# Side-chain replacements in a nanobody against a bacterial nucleotidyltransferase domain protein

A histidine, able both to pack and to form hydrogen bonds, sits beside two helical leucines on the target, a bacterial polymerase beta nucleotidyltransferase domain-containing protein. The site extends across glutamine-bearing strand and helix segments, and the binder is a nanobody (VHH). All structures here are computed, so every effect on binding is a prediction rather than a measurement.

Target sequence: MSASSREILAELKALLAHRFGEEVQQVMLFGSQSQGTATEDFDYDILVVLQHEYDWRKEKQIINACYHLDLKYDILTDVKVISLNELHSPKGQQPYIVNALQKGMSV

Starting nanobody: DVQLVESGGGLVQPGGSLRLSCAASESISSLNALAWYRQGPGEQRELVAVIFSGGTTNYADSVKGRFTISRDNAKNMVYLLMSNLRPEDTAVYYCNRIWKGPWGQGTQVTVSS

Predicted structure:
């Protein structure tokens, strides 16, 4: 993970913690940005792990909060959301989720 | 790759307790999530408990309030403290990173009345 990606991830984590408090349990960067293989698109694959079940409104709020960093850094965050309890469900075994949990970086 | 080896299983009576241990071959401090799984006879492997590097834990409903996952980064150990054991907890227990294959041999827990 590059130094600028680490800074962006740290700022994103701080923003989400400020807005959502303890509801946001983990924020992880995965995919090419976490491994330093990024191309010109600079897509940031982000997994946000929430303490409780959530609906589409909460998910949208989290995505919208991340959009502030898209504008600030001229990047594209691709944000996925999962609750702690969903880790035990089929969603927790989807390849995208498993990849983030196994290989994702946090700060 | 980190190798994770389970131990501490055995035969216990219903209501008993066991502590399972998981020894890592190298540092676990950088591993984001570590977990215990179990597989009963003829069943699919299921996630039992997870612990993240920041200390967040979560449990399957069937074990909530009875099992406690912990990690000791200095000793490269993951633990599962099991209390108030029931016959349905009988399984081979595995320690691993989230859904990482291949799986080790596990440690057998048998709860027999």
């Amino acid at each position: 993970m590059s130094a600028s990606s680490r800074e962006i991830l740290a700022e994103l984590k701080a923003l989400l913690a400020h807005r959502f408090g303890e509801e946001v349990q983990q924020v992880m960067l995965f995919g090419s940005q976490s491994q330093g293989t990024a191309t010109e698109d600079f897509d940031y694959d982000i997994l946000v792990v929430l303490q409780h079940e959530y609906d589409w409104r909460k998910e949208k709020q989290i995505i919208n909060a991340c959009y502030h960093l898209d504008l600030k850094y001229d990047i594209l965050t691709d944000v996925k959301v999962i609750s702690l309890n969903e880790l035990h469900s089929p969603k927790g075994q989807q390849p995208y989720i498993v990849n983030a949990l196994q290989k994702g970086m946090s700060v | 790759d980190v190798q994770l080896v389970e131990s501490g299983g055995g035969l216990v009576q219903p209501g008993g307790s066991l502590r399972l241990s998981c020894a890592a071959s190298e540092s676990i401090s950088s591993l984001n999530a570590l977990a215990w799984y179990r597989q009963g006879p003829g069943e699919q492997r299921e996630l039992v408990a997870v612990i993240f590097s920041g200390g967040t834990t979560n449990y399957a409903d069937s074990v909530k309030g009875r099992f406690t996952i912990s990690r000791d980064n200095a000793k490269n150990m993951v633990y599962l403290l099991m209390s108030n054991l029931r016959p349905e907890d009988t399984a081979v227990y595995y320690c691993n990173r989230i859904w990482k294959g291949p799986w080790g041999q596990g440690t057998q827990v048998t709860v027999s009345s």

Numbering is sequential along each chain and follows no antibody scheme. Initially, the binder's CDR1 touches target Met28, its CDR2 spans target Gln25, Gln26 and the helix bearing His88, and its CDR3 lies around target Leu101 and Gln102. Each round compares a variant with the reference, the best design so far. All replacements are in the binder.

## Round 1

Ile98 to Ser alters a CDR3 residue that rests on target Leu101 and hydrogen-bonds through its backbone to target Gln102. Predicted binding is greatly reduced. No reliable complex emerges, probably because serine is too small and polar to cover the leucine.

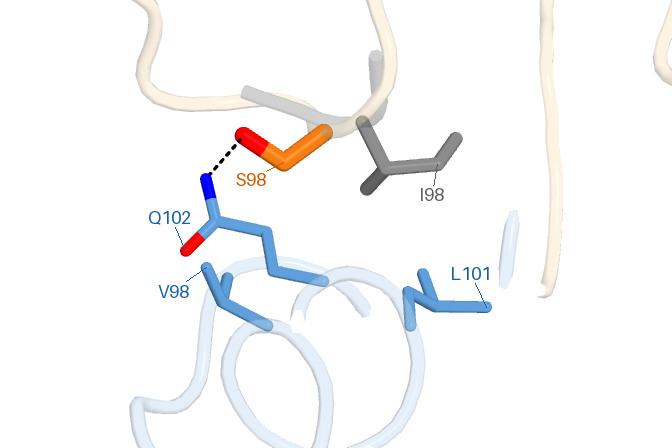
Ile98 to Ser near target Val98, Leu101 and Gln102, with the old side chain gray, the new one orange and target residues blue. Only one of the repeated predictions is pictured each time, with dashes for its possible hydrogen bonds; the description keeps to bonds found in a majority of the models.

## Round 2

Phe52 to Asn, Thr56 to Ala and Ile98 to Leu come together. Phe52 contacts target Gln26, Leu84, Leu87 and Leu101; Thr56 hydrogen-bonds to target Gln25 and touches Leu84; Ile98 covers target Leu101. The combination is predicted to be severely damaging. The binder cannot be placed with confidence; lost nonpolar packing is a plausible cause, but no replacement is isolated.

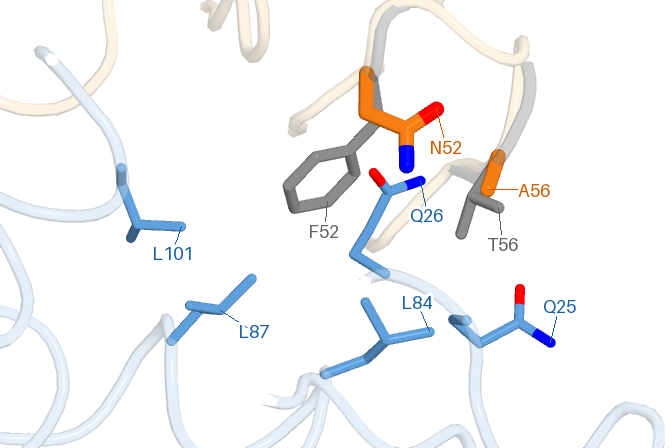
Phe52 to Asn and Thr56 to Ala, overlaid on the reference pose, near target Gln25, Gln26 and Leu84.

## Round 3

Ala33 to Val in CDR1 joins Thr56 to Val and Thr57 to Pro in CDR2. Ala33 grazes target Leu101, Thr56 bonds to target Gln25, and Thr57 brushes target Leu84. The variant is a poorer predicted binder. Val33 now packs against target Leu101 and binder Asn32 gains bonds to the target backbone, but positions 56 and 57 largely disengage. Proline may distort that stretch of CDR2.

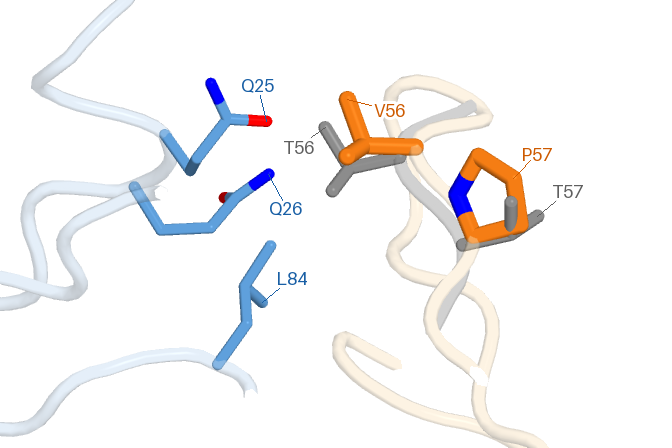
Thr56 to Val and Thr57 to Pro beside target Gln25, Gln26 and Leu84.

## Round 4

Phe52 to Lys exchanges the ring lying against target Gln26, Leu84, Leu87 and Leu101. Predicted binding is sharply reduced. No dependable binding position is found, suggesting that a charge is costly to bury among these leucines.

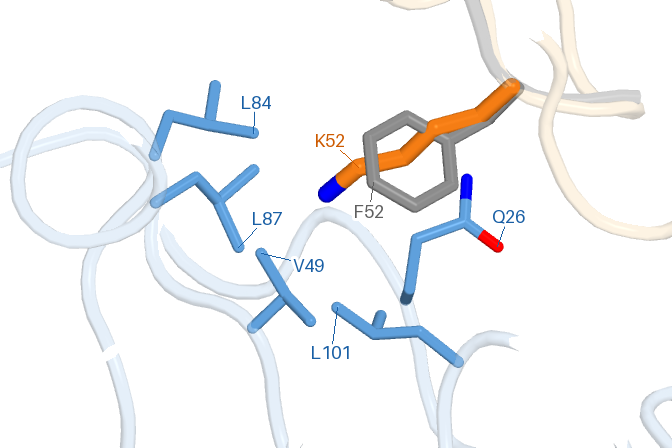
Phe52 to Lys, overlaid on the reference pose, among target Gln26, Val49, Leu84, Leu87 and Leu101.

## Round 5

Asn32 to Gln is paired with Asn58 to Val. Asn32 lies against target Met28, while Asn58 touches target Leu84 and hydrogen-bonds to target Asn85 and His88. The result is a far poorer predicted binder. The nanobody shifts, Gln32 makes only glancing contacts, and backbone bonds from binder Leu47 and Trp99 disappear. Val58 still touches target Leu84, but its side chain cannot hydrogen-bond, which probably contributes.

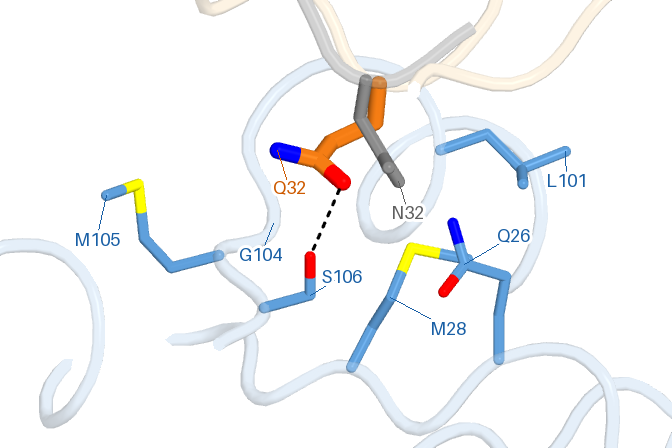
Asn32 to Gln near target Met28, Leu101 and Gly104.

## Round 6

This round combines Ala33 to Pro, Val50 to Arg and Phe52 to Trp. Ala33 and Val50 lightly touch target Leu101 and Leu87, respectively, and Phe52 packs against both. The set is predicted to be highly damaging. Modelling gives no credible complex, perhaps because added bulk and charge crowd the leucines or proline strains CDR1.

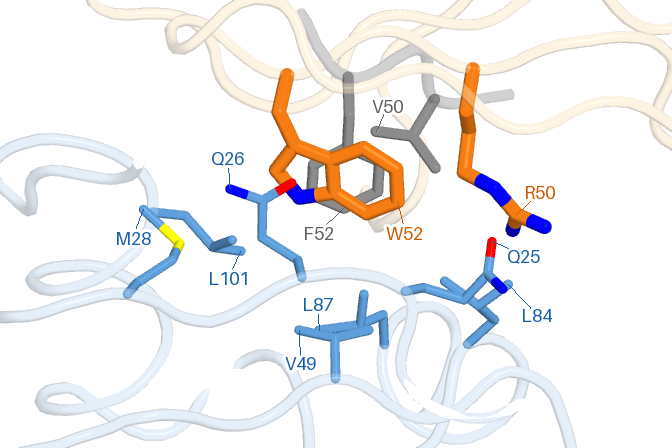
Phe52 to Trp and Val50 to Arg near target Leu84, Leu87 and Leu101.

## Round 7

Ala33 to Ser and Val50 to Leu change the same light contacts with target Leu101 and Leu87. Predicted binding is reduced. Ser33 bonds to the backbone of target Leu101 and Leu50 packs against target Leu87, but binder Phe52 loses target Leu84 and Leu87. The larger Leu50 may compete with its neighbour for space.

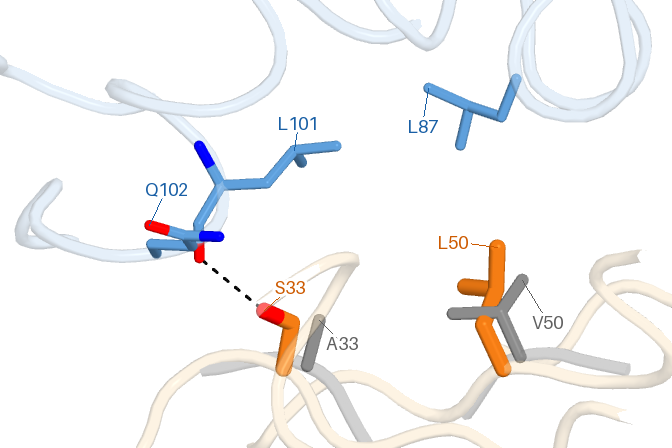
Ala33 to Ser and Val50 to Leu beside target Leu87 and Leu101.

## Round 8

The replacements are Asn32 to Ser, Phe52 to Leu and Ser53 to Ile. Asn32 contacts target Met28, Phe52 covers target Gln26 and the leucines, and Ser53 just reaches target Ser106. Predicted binding is essentially unchanged, and the reference stays. Ser32 bonds to the backbone of target Gly104, Leu52 packs only against target Gln26, and Ile53 makes little contact. An aromatic ring at 52 thus appears dispensable in this combination.

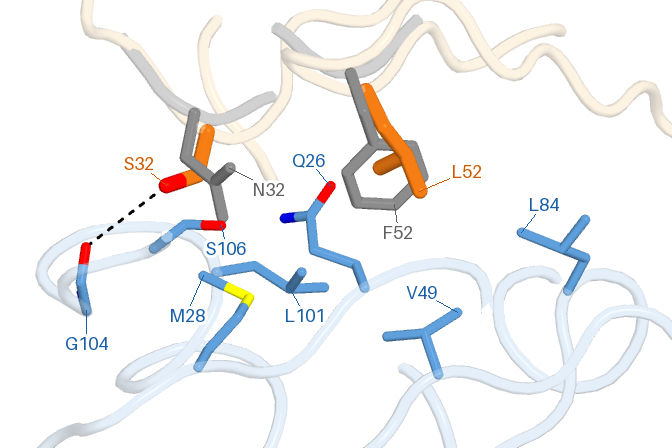
Phe52 to Leu and Asn32 to Ser near target Gln26, Met28 and Gly104.

## Round 9

Asn32 to Val alone changes the CDR1 residue facing target Met28. It is predicted to be advantageous, and the variant becomes the reference. Valine keeps the same partner, and its compact hydrocarbon side chain probably suits methionine better than a polar amide does.

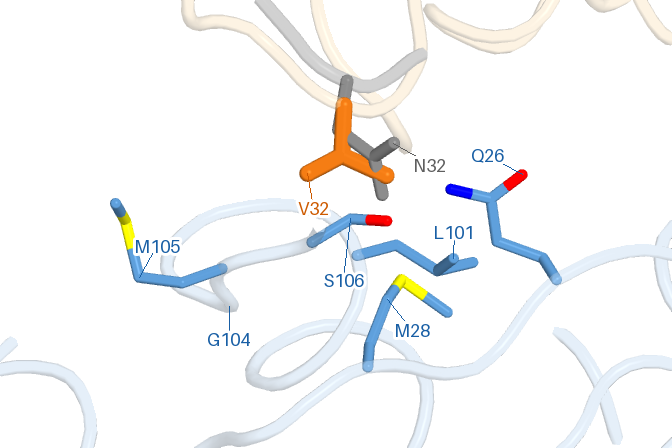
Asn32 to Val near target Gln26, Met28 and Met105.

## Round 10

Val32 to Asn, a reversal at the contact with target Met28, accompanies Phe52 to Leu, at the contact with target Gln26 and the leucines. This is a poorer predicted binder. Asn32 hydrogen-bonds to target Ser106 and the backbone of target Ala100, Leu101 and Gly104, while Leu52 keeps only target Gln26. Given round 9, losing valine probably matters: new hydrogen bonds need not repay the cost of stripping water from an amide.

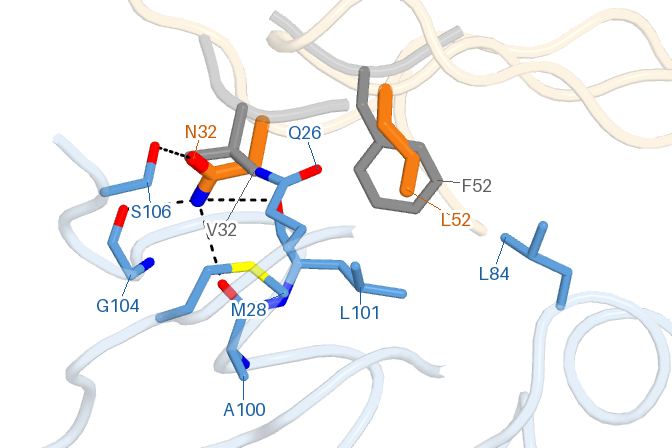
Val32 to Asn and Phe52 to Leu near target Gln26, Met28, Leu101 and Gly104.

## Round 11

Ser53 to Ala and Asn58 to Ala affect a faint contact with target Gln26 and hydrogen bonds to target Asn85 and His88, respectively. Predicted binding is much reduced. Ala53 has no lasting contact, Ala58 retains only target Leu84, and binder Leu47 and Phe52 lose some packing on that helix. A new bond from binder Lys64 to target Asn85 apparently cannot compensate. As in round 5, lost polarity at 58 is a likely factor.

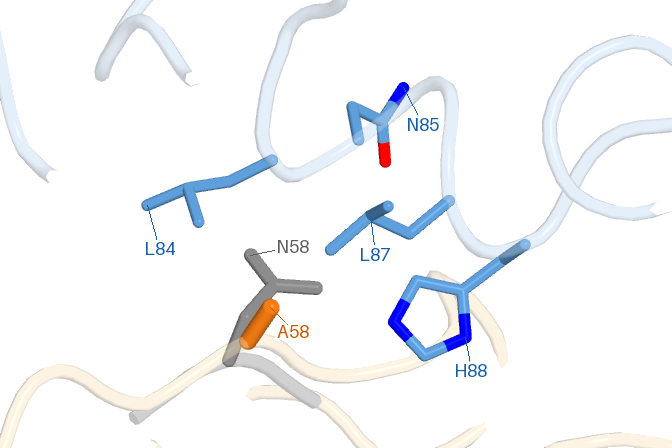
Asn58 to Ala beside target Leu84, Asn85 and His88.

## Round 12

Lys100 to Ile changes a CDR3 residue resting against target Gln102. The replacement is predicted to be strongly damaging. Isoleucine keeps that contact, but binder Arg97 and Ile98 lose their hydrogen bonds with the same glutamine. Branching close to the backbone may disturb the loop's shape.

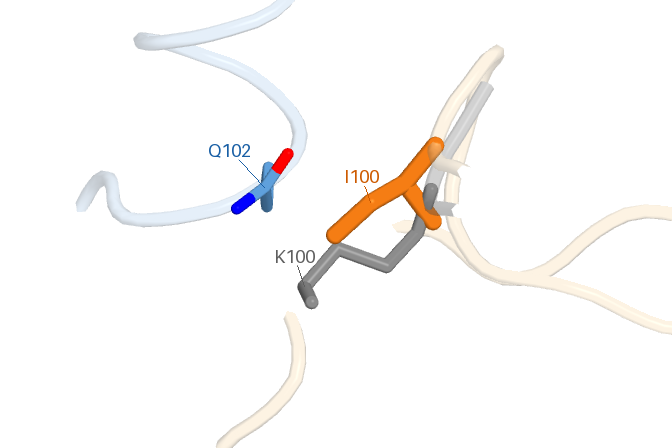
Lys100 to Ile beside target Gln102.

## Round 13

Val32 to Ile, Asn58 to Asp and Ile98 to Asn involve all three CDRs, at contacts including target Met28, His88 and Leu101, respectively. The variant is a much poorer predicted binder. It has no trustworthy docked arrangement. A polar residue at 98 echoes round 1, although the other replacements may contribute.

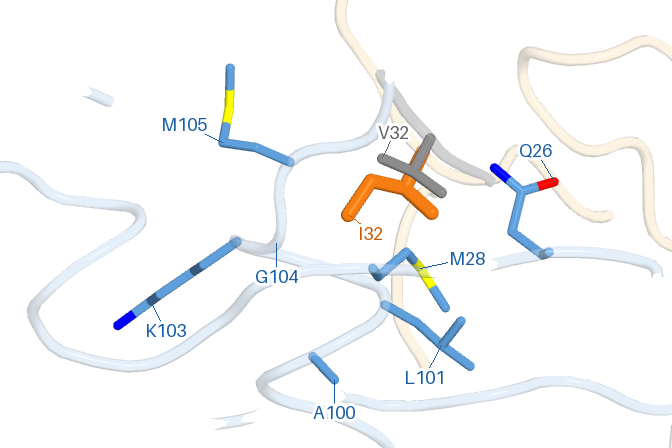
Val32 to Ile, overlaid on the reference pose, near target Met28, Leu101 and Met105.

## Round 14

Phe52 to Leu is combined with Asn58 to Ser and Lys100 to Ala. Phe52 covers target Gln26 and the leucines, Asn58 bonds to target Asn85 and His88, and Lys100 touches target Gln102. Predicted binding is improved, and all three are carried forward.

Leu52 packs against target Gln26 and Val49, Ser58 preserves the contact with target Leu84 and the bond to His88, and Ala100 scarcely reaches target Gln102. Binder Ala33 settles against target Leu101, and binder Ser53 bonds to target Gln26. Binder Arg97 loses its bond, as in round 12, but Ile98 keeps its own. Smaller side chains may allow a closer fit, though none can be credited alone.

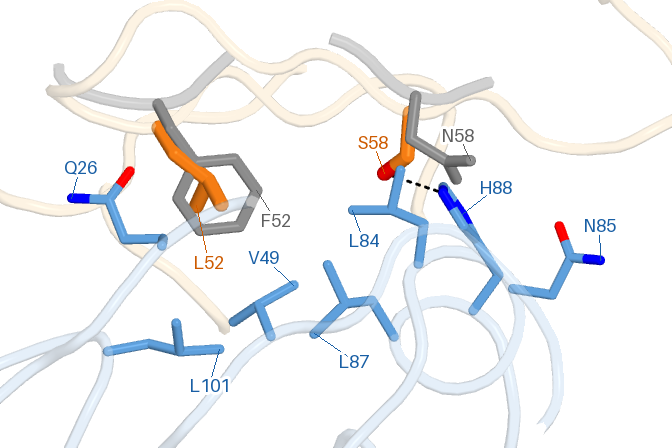
Phe52 to Leu and Asn58 to Ser near target Gln26, Val49, Leu84 and His88.

## Round 15

Gly54 to Ser and Thr56 to Ala both lie in CDR2. The Gly54 backbone bonds to target Gln26, while Thr56 bonds to target Gln25 and packs against it and Leu84. This better predicted binder becomes the reference. Ser54 keeps the backbone bond and adds bonds to target Gln26 and the Gln25 backbone, while Ala56 preserves the packing. The added bonds plausibly outweigh the loss of the threonine hydroxyl.

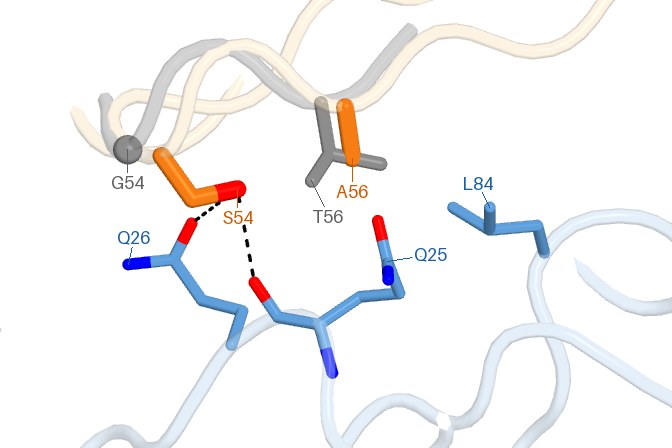
Thr56 to Ala and Gly54 to Ser beside target Gln25, Gln26 and Leu84.

## Round 16

Val32 to Phe comes with Tyr59 to Asn. Val32 sits among target Gln26, Met28 and Met105, and the Tyr59 backbone bonds to target His88. The pair is predicted to be very damaging. Asn59 keeps its bond, while Phe32 extends along target Gly104 to Ser106, and both it and binder Leu52 lose target Gln26. The ring may be too bulky, although an effect of removing the tyrosine cannot be excluded.

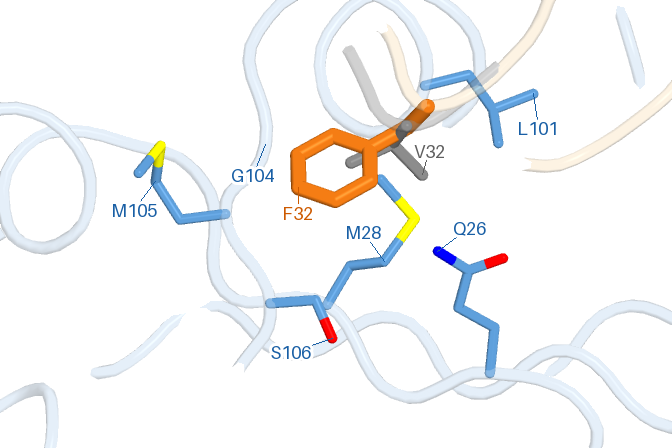
Val32 to Phe near target Gln26, Met28, Met105 and Ser106.

## Round 17

Val50 to Ser and Ser54 to Val alter, respectively, packing against target Leu87 and hydrogen bonds to target Gln25 and Gln26. Predicted binding is heavily reduced. Ser50 and binder Ala60 gain bonds to target His88, but Val54 merely leans on target Gln26. The lost strand bonds and leucine contact probably outweigh these gains.

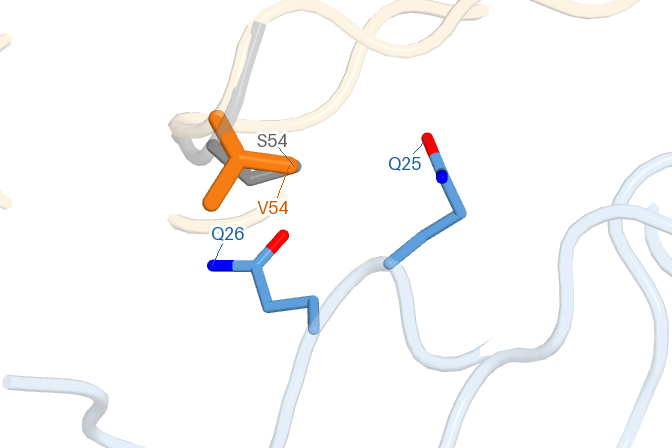
Ser54 to Val beside target Gln25 and Gln26.

## Round 18

CDR2 receives Leu52 to Tyr, Ser53 to Asn and Ser58 to Gly. Leu52 contacts target Gln26 and Val49, Ser53 bonds to target Gln26, and Ser58 bonds to target His88. A far poorer predicted binder results. The nanobody moves, with Tyr52 bonding to target Gln25 and Asn53 to target Ser106. Gly58 has no bond to target His88, binder Val32 leaves target Met28, and binder Ser54 loses bonds to the strand. Extra bulk at 52 and a missing anchor at 58 could both promote the shift.

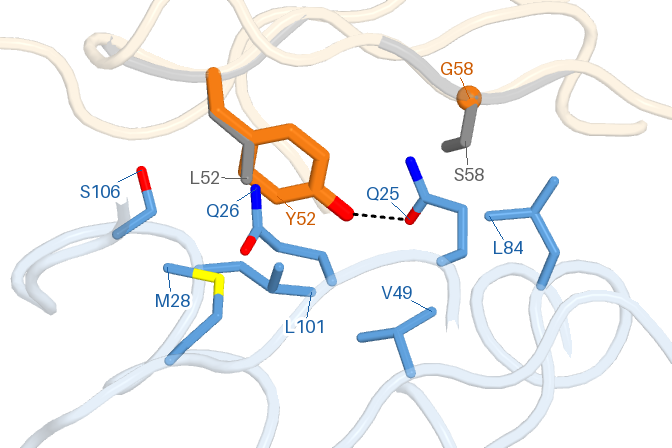
Leu52 to Tyr and Ser58 to Gly, with the old binder overlaid on the new pose, near target Gln25, Gln26, Met28 and Leu84.

## Round 19

Val50 to Trp and Thr57 to Ile change residues that pack against target Leu87 and skim target Leu84, respectively. Together they are predicted to be severely damaging. Trp50 reaches target Leu87 and His88, and Ile57 remains peripheral. These contacts do not explain the result.

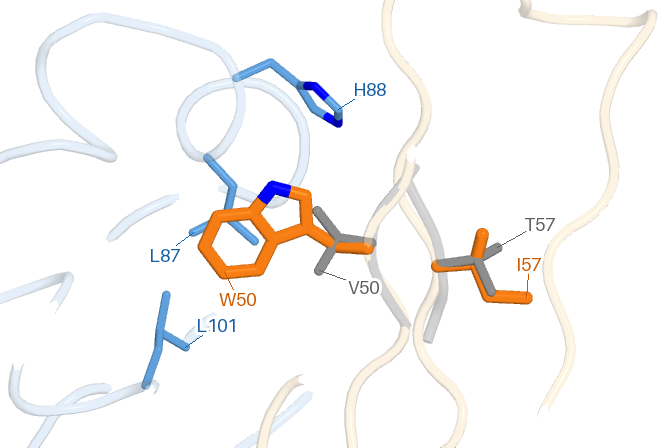
Val50 to Trp and Thr57 to Ile with target Leu87, His88 and Leu101.

## The resulting design and what the predictions favor

The best design is that of round 15, a far better predicted binder than the start, with a confidently modelled interface. It carries Asn32 to Val, Phe52 to Leu, Gly54 to Ser, Thr56 to Ala, Asn58 to Ser and Lys100 to Ala.

Final nanobody: DVQLVESGGGLVQPGGSLRLSCAASESISSLVALAWYRQGPGEQRELVAVILSSGATSYADSVKGRFTISRDNAKNMVYLLMSNLRPEDTAVYYCNRIWAGPWGQGTQVTVSS

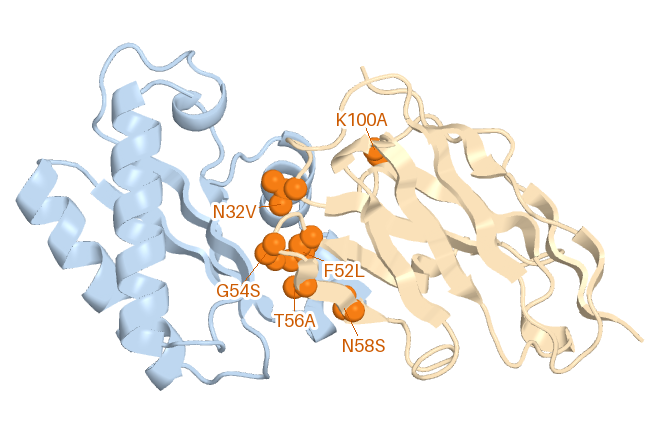
The final complex, with the target pale blue, the binder pale orange and side chains that differ from the start as orange spheres.

The predictions favor modestly sized nonpolar side chains at the centre of the interface: binder Val32 on target Met28, Val50 on target Leu87, Leu52 on target Gln26 and Val49, and Ile98 on target Leu101. Of the retained replacements, only Val32 shows a predicted benefit in isolation.

Around this centre, they favor small, neutral hydrogen-bonding residues, with binder Ser53 and Ser54 at the target's Gln25–Gln26 strand and Ser58 at target His88. Backbone bonds from binder Tyr59 to target His88, and from binder Ile98 and Trp99 to target Gln102, complete the interface.

The predictions disfavor serine at binder position 98, lysine at 52 and isoleucine at 100. Combined replacements also argue, less directly, against bulky residues at 32 and 50, tyrosine or tryptophan at 52, and side chains at 58 that cannot bond to target His88. New hydrogen bonds are seldom favored when they come at the expense of the existing fit.